Design review: a minibinder against the HTH-type transcriptional regulator Xre

Target sequence, Xre: MDTFGKRMAALRKERKMTQEELAKLLSTSISVIGRYERDEMTPSIDVAKNISNHLNTTVGYLLGETDKADLFKDPVMLQRLAELDKMDSTEKSHILHVLDGFIKSVKLKNIAAL

Starting binder, 73 residues: MSEEEKKRKEELKKEFLKIYKELAYRAKVKQLGEEEGRKEYEEVARYIDKAAEVLTIEELERDVKSGKEVLAQ

Modelled complex:
């Protein structure tokens, strides 16, 4: 539904921030910000992470139109994933099952807190 | 594109790169210190390079003017 650029523009306006102000924070030009917000240019994941930090949101929200958003571009997290990949398939499956359970528990706790 | 327009665009690209790489360097060093700021700057500089290749003459003119004003502050 909403594109990266539309979500970015909406959050920027919600924070009452101009394109020029955001450009300064991101060390780029107003023209580049305009192109991102019009979906005429695609920011890298690193740029998208930087945008999300300055707009007080998450990369996942800004990219939320894709099932394949790469949440693990963090070098430390990639190293951890490489270590897990060395495990046999049974060990990996067990860890992923435990992770899924923990994520579901956190989601249920967040819903109950509302 | 005429030879004059190509020459003009190349001049604007050079100015754009100089201005925005300087601003990016200053911002990253201020934010992260010299060592870490320099590392992050190199990545940002790559994206500044890419932007210079895709921006129009009109966009480059606007950004160069705006960037000079920021540098003067």
């Amino acid at each position: 539904m909403d594109t990266f650029g539309k979500r970015m523009a909406a959050l920027r306006k919600e924070r009452k921030m101009t394109q020029e102000e955001l450009a300064k924070l991101l060390s780029t030009s107003i023209s580049v910000i305009g192109r991102y917000e019009r979906d005429e240019m695609t920011p890298s994941i690193d740029v998208a992470k930087n945008i999300s930090n300055h707009l007080n949101t998450t990369v996942g929200y800004l990219l939320g139109e894709t099932d394949k958003a790469d949440l693990f571009k963090d070098p430390v997290m990639l190293q951890r994933l490489a270590e897990l990949d060395k495990m046999d398939s049974t060990e990996k499956s067990h860890i992923l099952h435990v992770l899924d359970g923990f994520i579901k528990s956190v989601k249920l706790k967040n819903i109950a807190a509302l | 594109m005429s030879e004059e327009e190509k020459k003009r665009k190349e001049e604007l690209k050079k100015e754009f790169l100089k201005i925005y790489k300087e601003l990016a360097y200053r911002a990253k060093v201020k934010q992260l210190g010299e060592e870490e700021g320099r590392k992050e700057y190199e990545e940002v500089a790559r994206y500044i390079d890419k932007a210079a290749e895709v921006l129009t003459i009109e966009e480059l003119e606007r950004d160069v003017k705006s960037g000079k004003e920021v540098l003067a502050q």

The site under review lies mostly between E20 and N50 of the target. A loop carrying S27, T28 and S29 leads into a helix with I30, S31, V32, R35, Y36 and R38, and a second loop, M41 to S44, leads on to D46 and V47. Every structure and every effect on binding described here comes from computation, not experiment.

Each trial makes one substitution in the parent, meaning the best design so far. The first parent is the starting binder, which the model cannot place on the target with confidence.

1. If Y20->N is introduced in binder helix 1, the predicted verdict for binding is impairment. A large aromatic side chain gives way to a small amide, but neither version has a reliable position on the target, so contacts cannot explain the loss. The parent keeps Y20.

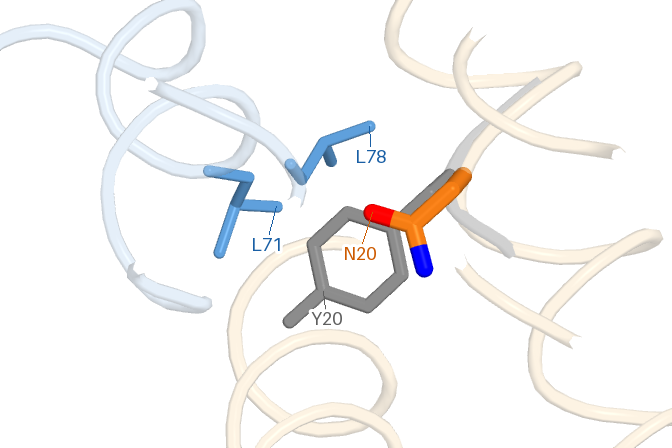
Y20->N near target L71 and L78, with the old binder laid onto the new pose, the old side chain in gray, the new one in orange and target residues in blue. Here and below, any dashes link polar atoms that lie close in one sampled model; the discussion ignores those that don't recur across predictions.

2. The E43->F variant, in binder helix 2, is predicted to reduce affinity. Replacing a carboxylate with a hydrophobic ring leaves the placement of the binder uncertain, and again there are no dependable contacts to interpret. E43 stays.

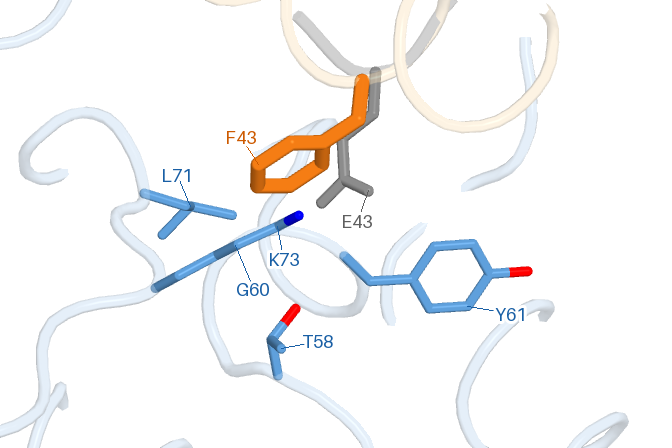
E43->F with target T58, G60, Y61, L71 and K73, the old binder laid onto the new pose.

3. Should A24->Q be made in helix 1, recognition of the target is expected to improve greatly. The binder now takes a defined position, with Q24 hydrogen bonding to the backbone of target L26 and S27. Alanine's methyl group can form no such bonds, whereas glutamine carries an amide on a flexible arm. That reach to exposed backbone at the start of the loop probably helps fix the binder in place. The Q24 variant becomes the parent.

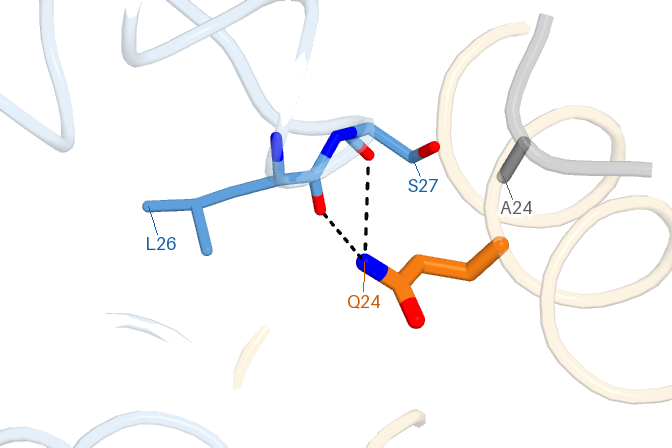
A24->Q beside target L26 and S27.

4. Modelled binding with A27->R, one turn further along helix 1, worsens sharply. Binder A27 only grazes target S27. The arginine lies against target L26 and S27 and hydrogen bonds to the backbone of L25, while binder K28 gains a salt bridge with target D46. These added contacts do not account for the loss, though a long, charged side chain may be hard to accommodate so close to Q24. The alanine is retained.

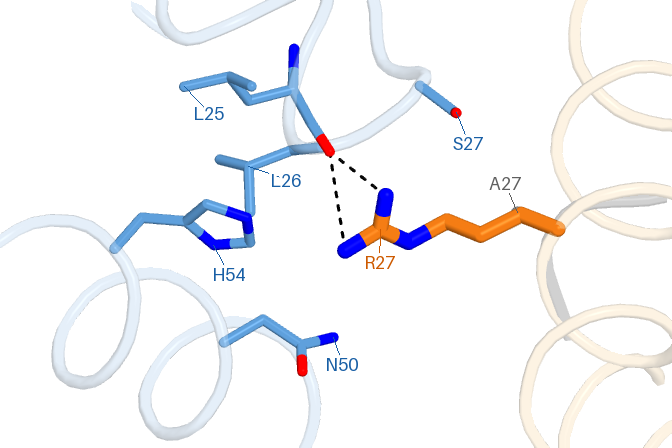
A27->R among target L25, L26, S27, N50 and H54.

5. If Y47->L is introduced in helix 2, the computed result is weaker binding. Binder Y47 rests against target S44, whereas leucine makes only glancing contact with target Y36, S44 and V47. Elsewhere, binder Q24 settles against target S27, but binder V54 loses its contact with target M41. The shorter, wholly nonpolar side chain seems to fit this patch loosely, and it offers nothing to the hydroxyl groups there. The parent is unchanged.

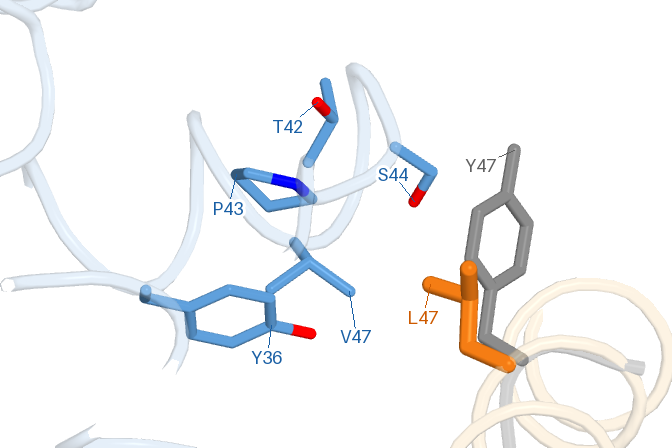
Y47->L facing target Y36, T42, P43, S44 and V47.

6. The E59->K variant, in helix 3, is predicted to cause a large drop in affinity. Binder E59 sits against target S31 and forms a salt bridge with target R35. With lysine, the model no longer finds a trustworthy arrangement for the complex. The likely cause is the charge reversal, which removes the salt bridge and brings a positive group toward an arginine. E59 is kept.

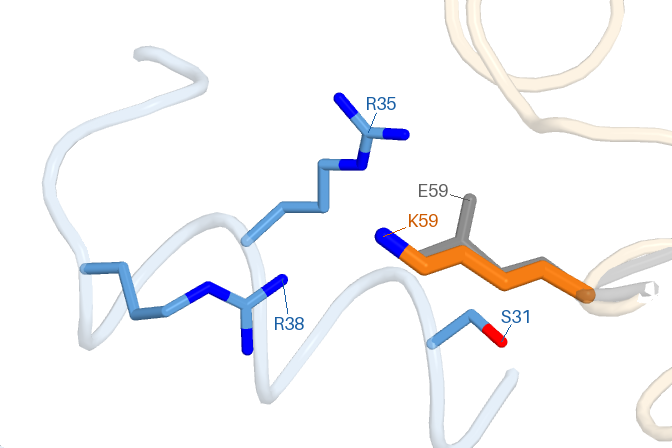
E59->K near target S31, R35 and R38, with the variant laid onto the earlier design's pose.

7. Should S66->L be made in helix 3, predicted recognition continues essentially unaltered. Binder S66 just brushes target I30. Leucine makes fuller contact with it, and binder R62 also comes to rest against I30. Pairing two hydrophobic side chains is chemically reasonable, but here it brings no clear benefit, and the parent keeps its serine.

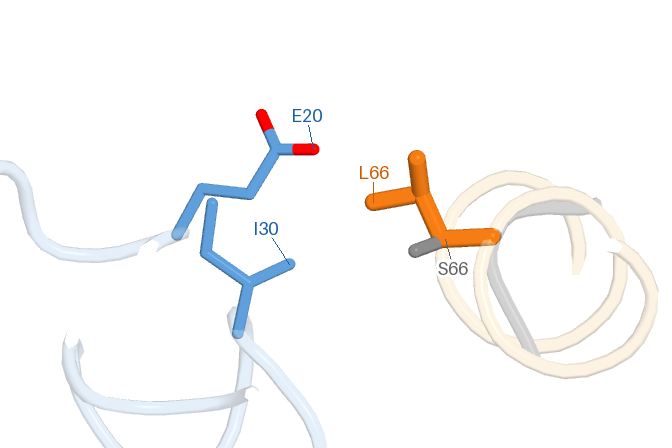
S66->L beside target E20 and I30.

8. Binding with E59->D is expected to worsen. Aspartate preserves both the contact with target S31 and the salt bridge with target R35, so the contacts alone do not explain the decline. Being one methylene shorter, it may reach the arginine only with poorer geometry or a shift of the binder. Together with trial 6, this suggests that position 59 needs glutamate's length as well as its charge. The substitution is not adopted.

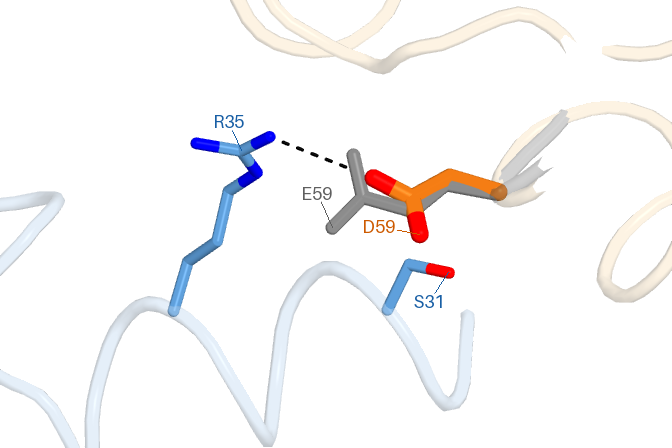
E59->D with target S31 and R35, the old binder laid onto the new pose.

9. If Y47->E is introduced, the model's verdict for binding is improvement. Where the tyrosine leans on target S44, glutamate hydrogen bonds to target Y36 and to the backbone of S44, and fits against target P43 and V47. Binder Q24 also gains contact with target S27, and binder R62 with target I30. A slim side chain with a polar tip appears to suit this patch, since its carbons can meet the nonpolar residues while its oxygens accept hydrogen bonds. E47 joins Q24 in the parent.

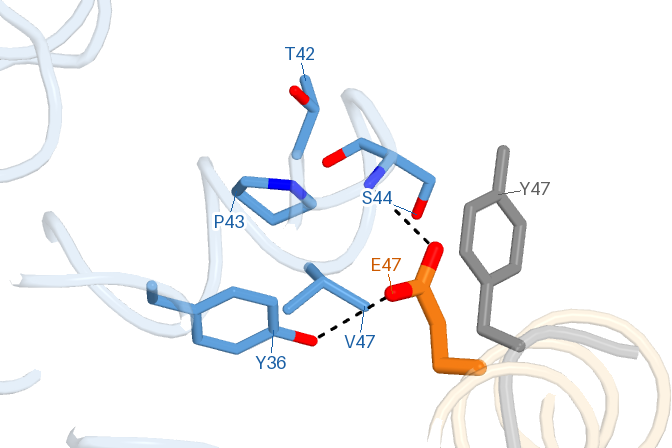
Y47->E among target Y36, T42, P43, S44 and V47.

10. The D63->M variant, in helix 3, is computed to reduce affinity heavily. Binder D63 lies against target S29 and hydrogen bonds to both S29 and S31. Methionine cannot reproduce a carboxylate's bonds to these serines, and the binder's position becomes uncertain. D63 therefore looks like an anchor at the point where the target's loop turns into helix, and it stays.

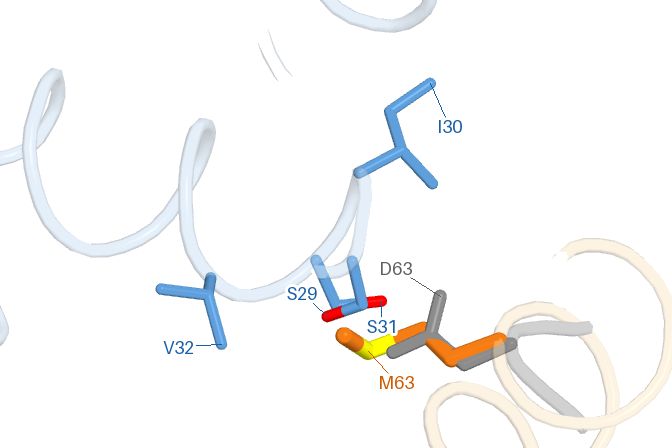
D63->M near target S29, I30, S31 and V32, with the variant laid onto the earlier design's pose.

11. Should E47->R be made, recognition is predicted to deteriorate severely. Arginine touches and hydrogen bonds to target S44 and forms a salt bridge with target D46, but gives up glutamate's contacts with target Y36, P43 and V47 and its bond to the S44 backbone. The wider interface shifts too: binder F16 gains contact with target S29, and binder E59 and D63 with S31, while binder A51 leaves target M41 and R62 leaves I30. The longer side chain apparently reaches past the patch that glutamate occupies, and the salt bridge does not compensate. E47 remains.

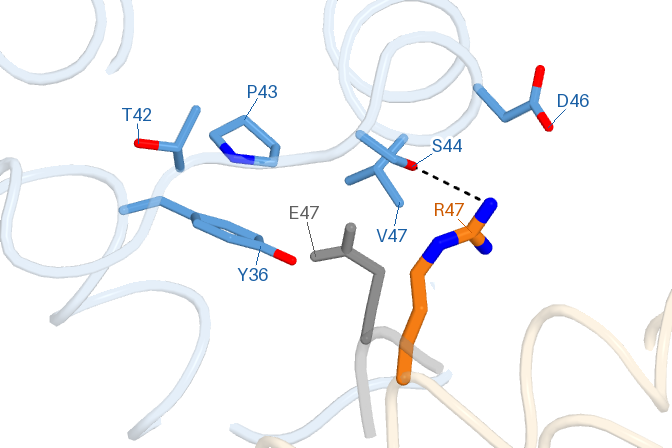
E47->R with target Y36, T42, P43, S44, D46 and V47.

12. Predicted binding with E47->Q holds. Glutamine no longer hydrogen bonds to target Y36, but it nestles against target Y36, M41, P43 and V47 and bonds to the S44 side chain and the backbone of T42 and S44. Elsewhere, binder E59 loses a salt bridge with target R38. Since a neutral amide does about as well as the carboxylate, size and hydrogen bonding probably matter more here than negative charge. With no clear gain, the parent keeps E47.

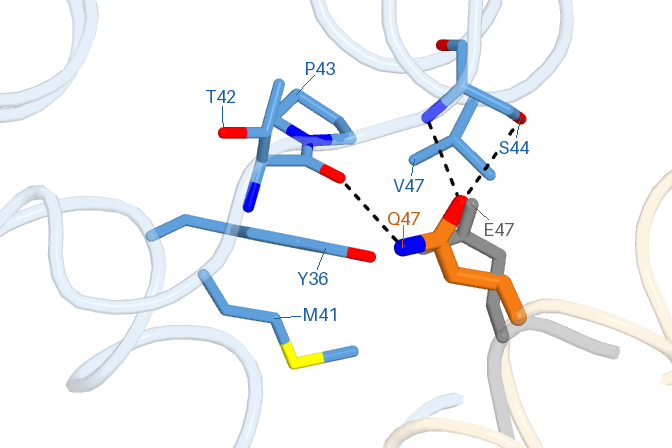
E47->Q among target Y36, M41, T42, P43, S44 and V47.

13. If F16->Y is introduced in helix 1, the predicted outcome is stronger binding. Binder F16 only skims target S29 and V32, while tyrosine sits against S29 and hydrogen bonds to it. Binder V54 gains contact with target R35, and D63 with S31. In exchange, binder Q24 loses its close fit against target S27, E47 its hydrogen bond to Y36, and A51 its contact with M41. The added hydroxyl plausibly drives the gain by giving the ring a polar partner, though the interface adjusts as a whole. Y16 is carried forward with Q24 and E47.

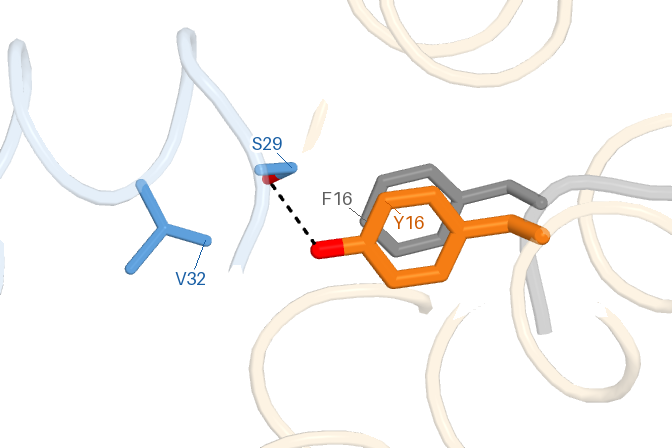
F16->Y beside target S29 and V32.

14. The L32->Y variant, in helix 1, is affinity-neutral in the model. Neither leucine nor tyrosine makes a lasting contact with the target, so the added ring and hydroxyl have no partner there. The parent keeps L32.

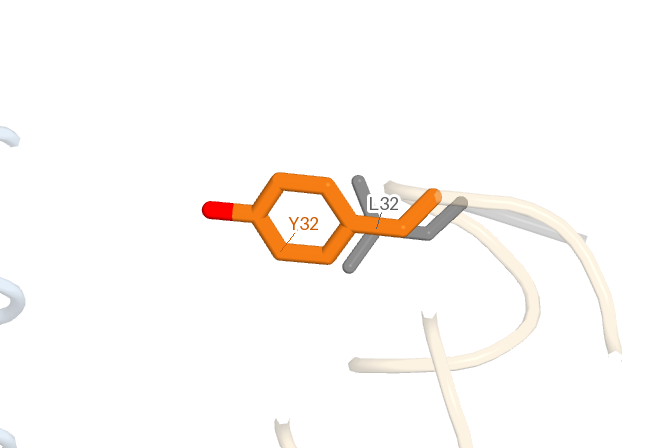
L32->Y, with no target residue close enough to be drawn.

15. Should V29->I be made, also in helix 1, recognition is expected to stay about the same. This binder position has no persistent target contact with either side chain, and the extra carbon is a conservative change. Binder R62 regains contact with target I30, which, as in trial 7, comes with no clear advantage. V29 stays.

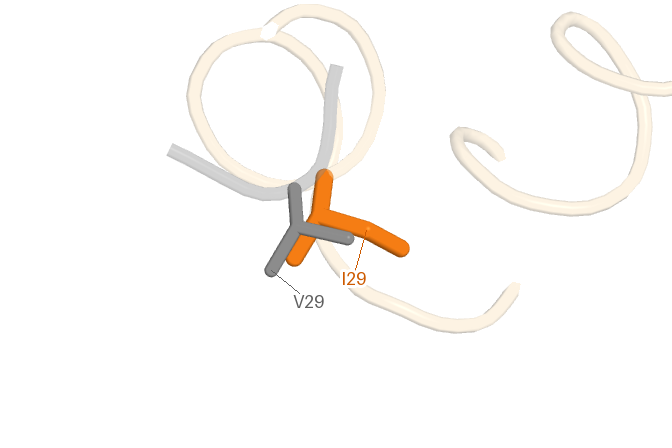
V29->I, with no target residue close enough to be drawn.

16. Computed binding with E47->F worsens greatly. In the current parent, binder E47 lies against target S44 and V47, whereas phenylalanine makes only faint contact with S44. Binder V54 also comes away from target R35, although Q24 regains contact with S27. A rigid, nonpolar ring seems a poor match for this patch, consistent with tyrosine and leucine faring worse than glutamate. E47 is retained.

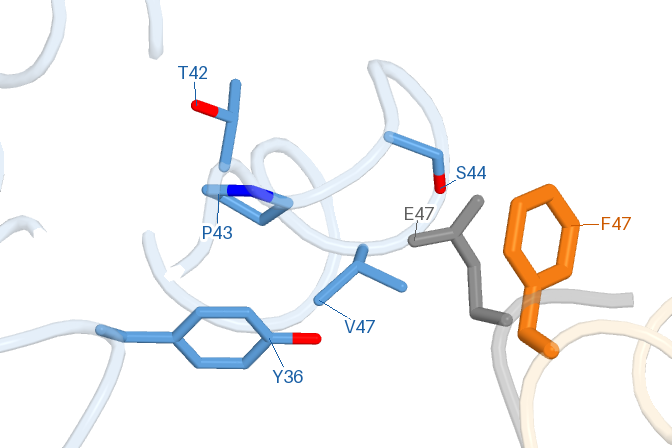
E47->F facing target Y36, T42, P43, S44 and V47.

17. If Y16->K is introduced, the predicted verdict is severe impairment. Lysine still hydrogen bonds to target S29 but lacks the ring's close fit against it. Binder E47 loses contact with target S44, and binder V54 trades its snug contact with R35 for a backbone hydrogen bond to that residue and contact with M41. Binder E59 gains a backbone hydrogen bond to target S31. Read alongside phenylalanine, this suggests that position 16 does best with ring and hydroxyl together, though lysine's charge may also count against it. Y16 stays.

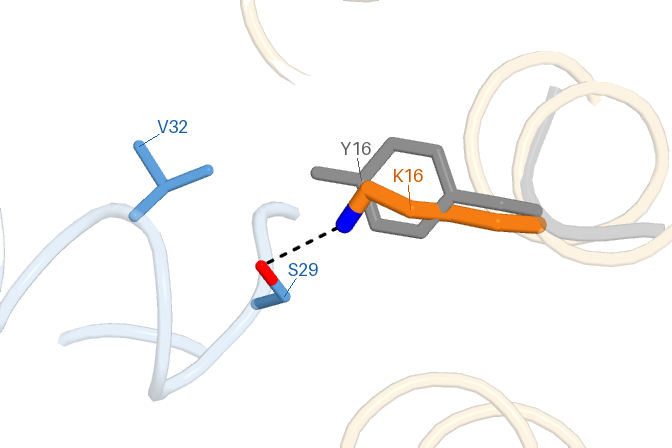
Y16->K beside target S29 and V32.

18. The E43->Q variant is predicted to leave affinity about level. Binder E43 lies near target D46, a pairing of like charges. Glutamine removes that pairing and rests against D46, while binder R62 again meets target I30. The repulsion may simply be weak, as it often is where water screens the charges. The parent keeps E43.

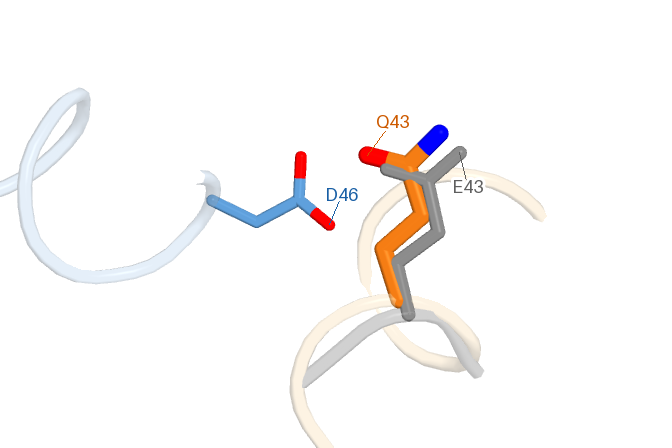
E43->Q next to target D46.

The best design overall is the product of trial 13, carrying A24->Q, Y47->E and F16->Y. It is predicted to bind far better than the starting binder, and its interface is modelled with confidence.

Final binder: MSEEEKKRKEELKKEYLKIYKELQYRAKVKQLGEEEGRKEYEEVAREIDKAAEVLTIEELERDVKSGKEVLAQ

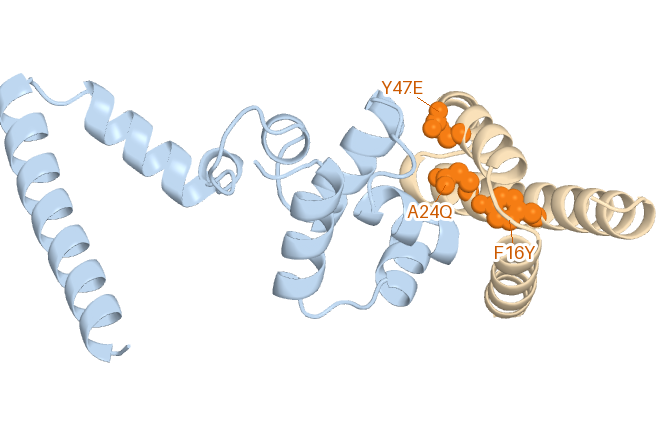
The whole final complex, with the target in pale blue, the binder in pale orange and the side chains that differ from the start as orange spheres.

The predictions favor a binder that meets target L26 to S31 with well-placed hydrogen bonds. Binder Q24 supplies an amide to the backbone of L26 and S27, Y16 brings a ring and hydroxyl to S29, and D63 offers a carboxylate to S29 and S31, with R62 also bonding to S31. Target R35 is best served by a glutamate at binder position 59. At position 47, facing target S44 and V47, the preference is for a medium-length polar side chain, glutamate or glutamine. Around these, binder Y20 covers target T28 and S29, V54 and L55 lie against R35, and V70 meets target K24, although trials in the docked complex do not test them.

The predictions disfavor arginine at binder position 27, lysine at 16, lysine or the shorter aspartate at 59, methionine in place of D63, and aromatic residues, leucine or arginine at 47. Extra contact with target I30, removal of the like charge near D46, and the substitutions tried at binder positions 29 and 32 bring no clear predicted benefit. New salt bridges to D46 appear only in variants that fare much worse, so the models favor preserving the fit around target S29, S31 and R35 over adding contacts for their own sake.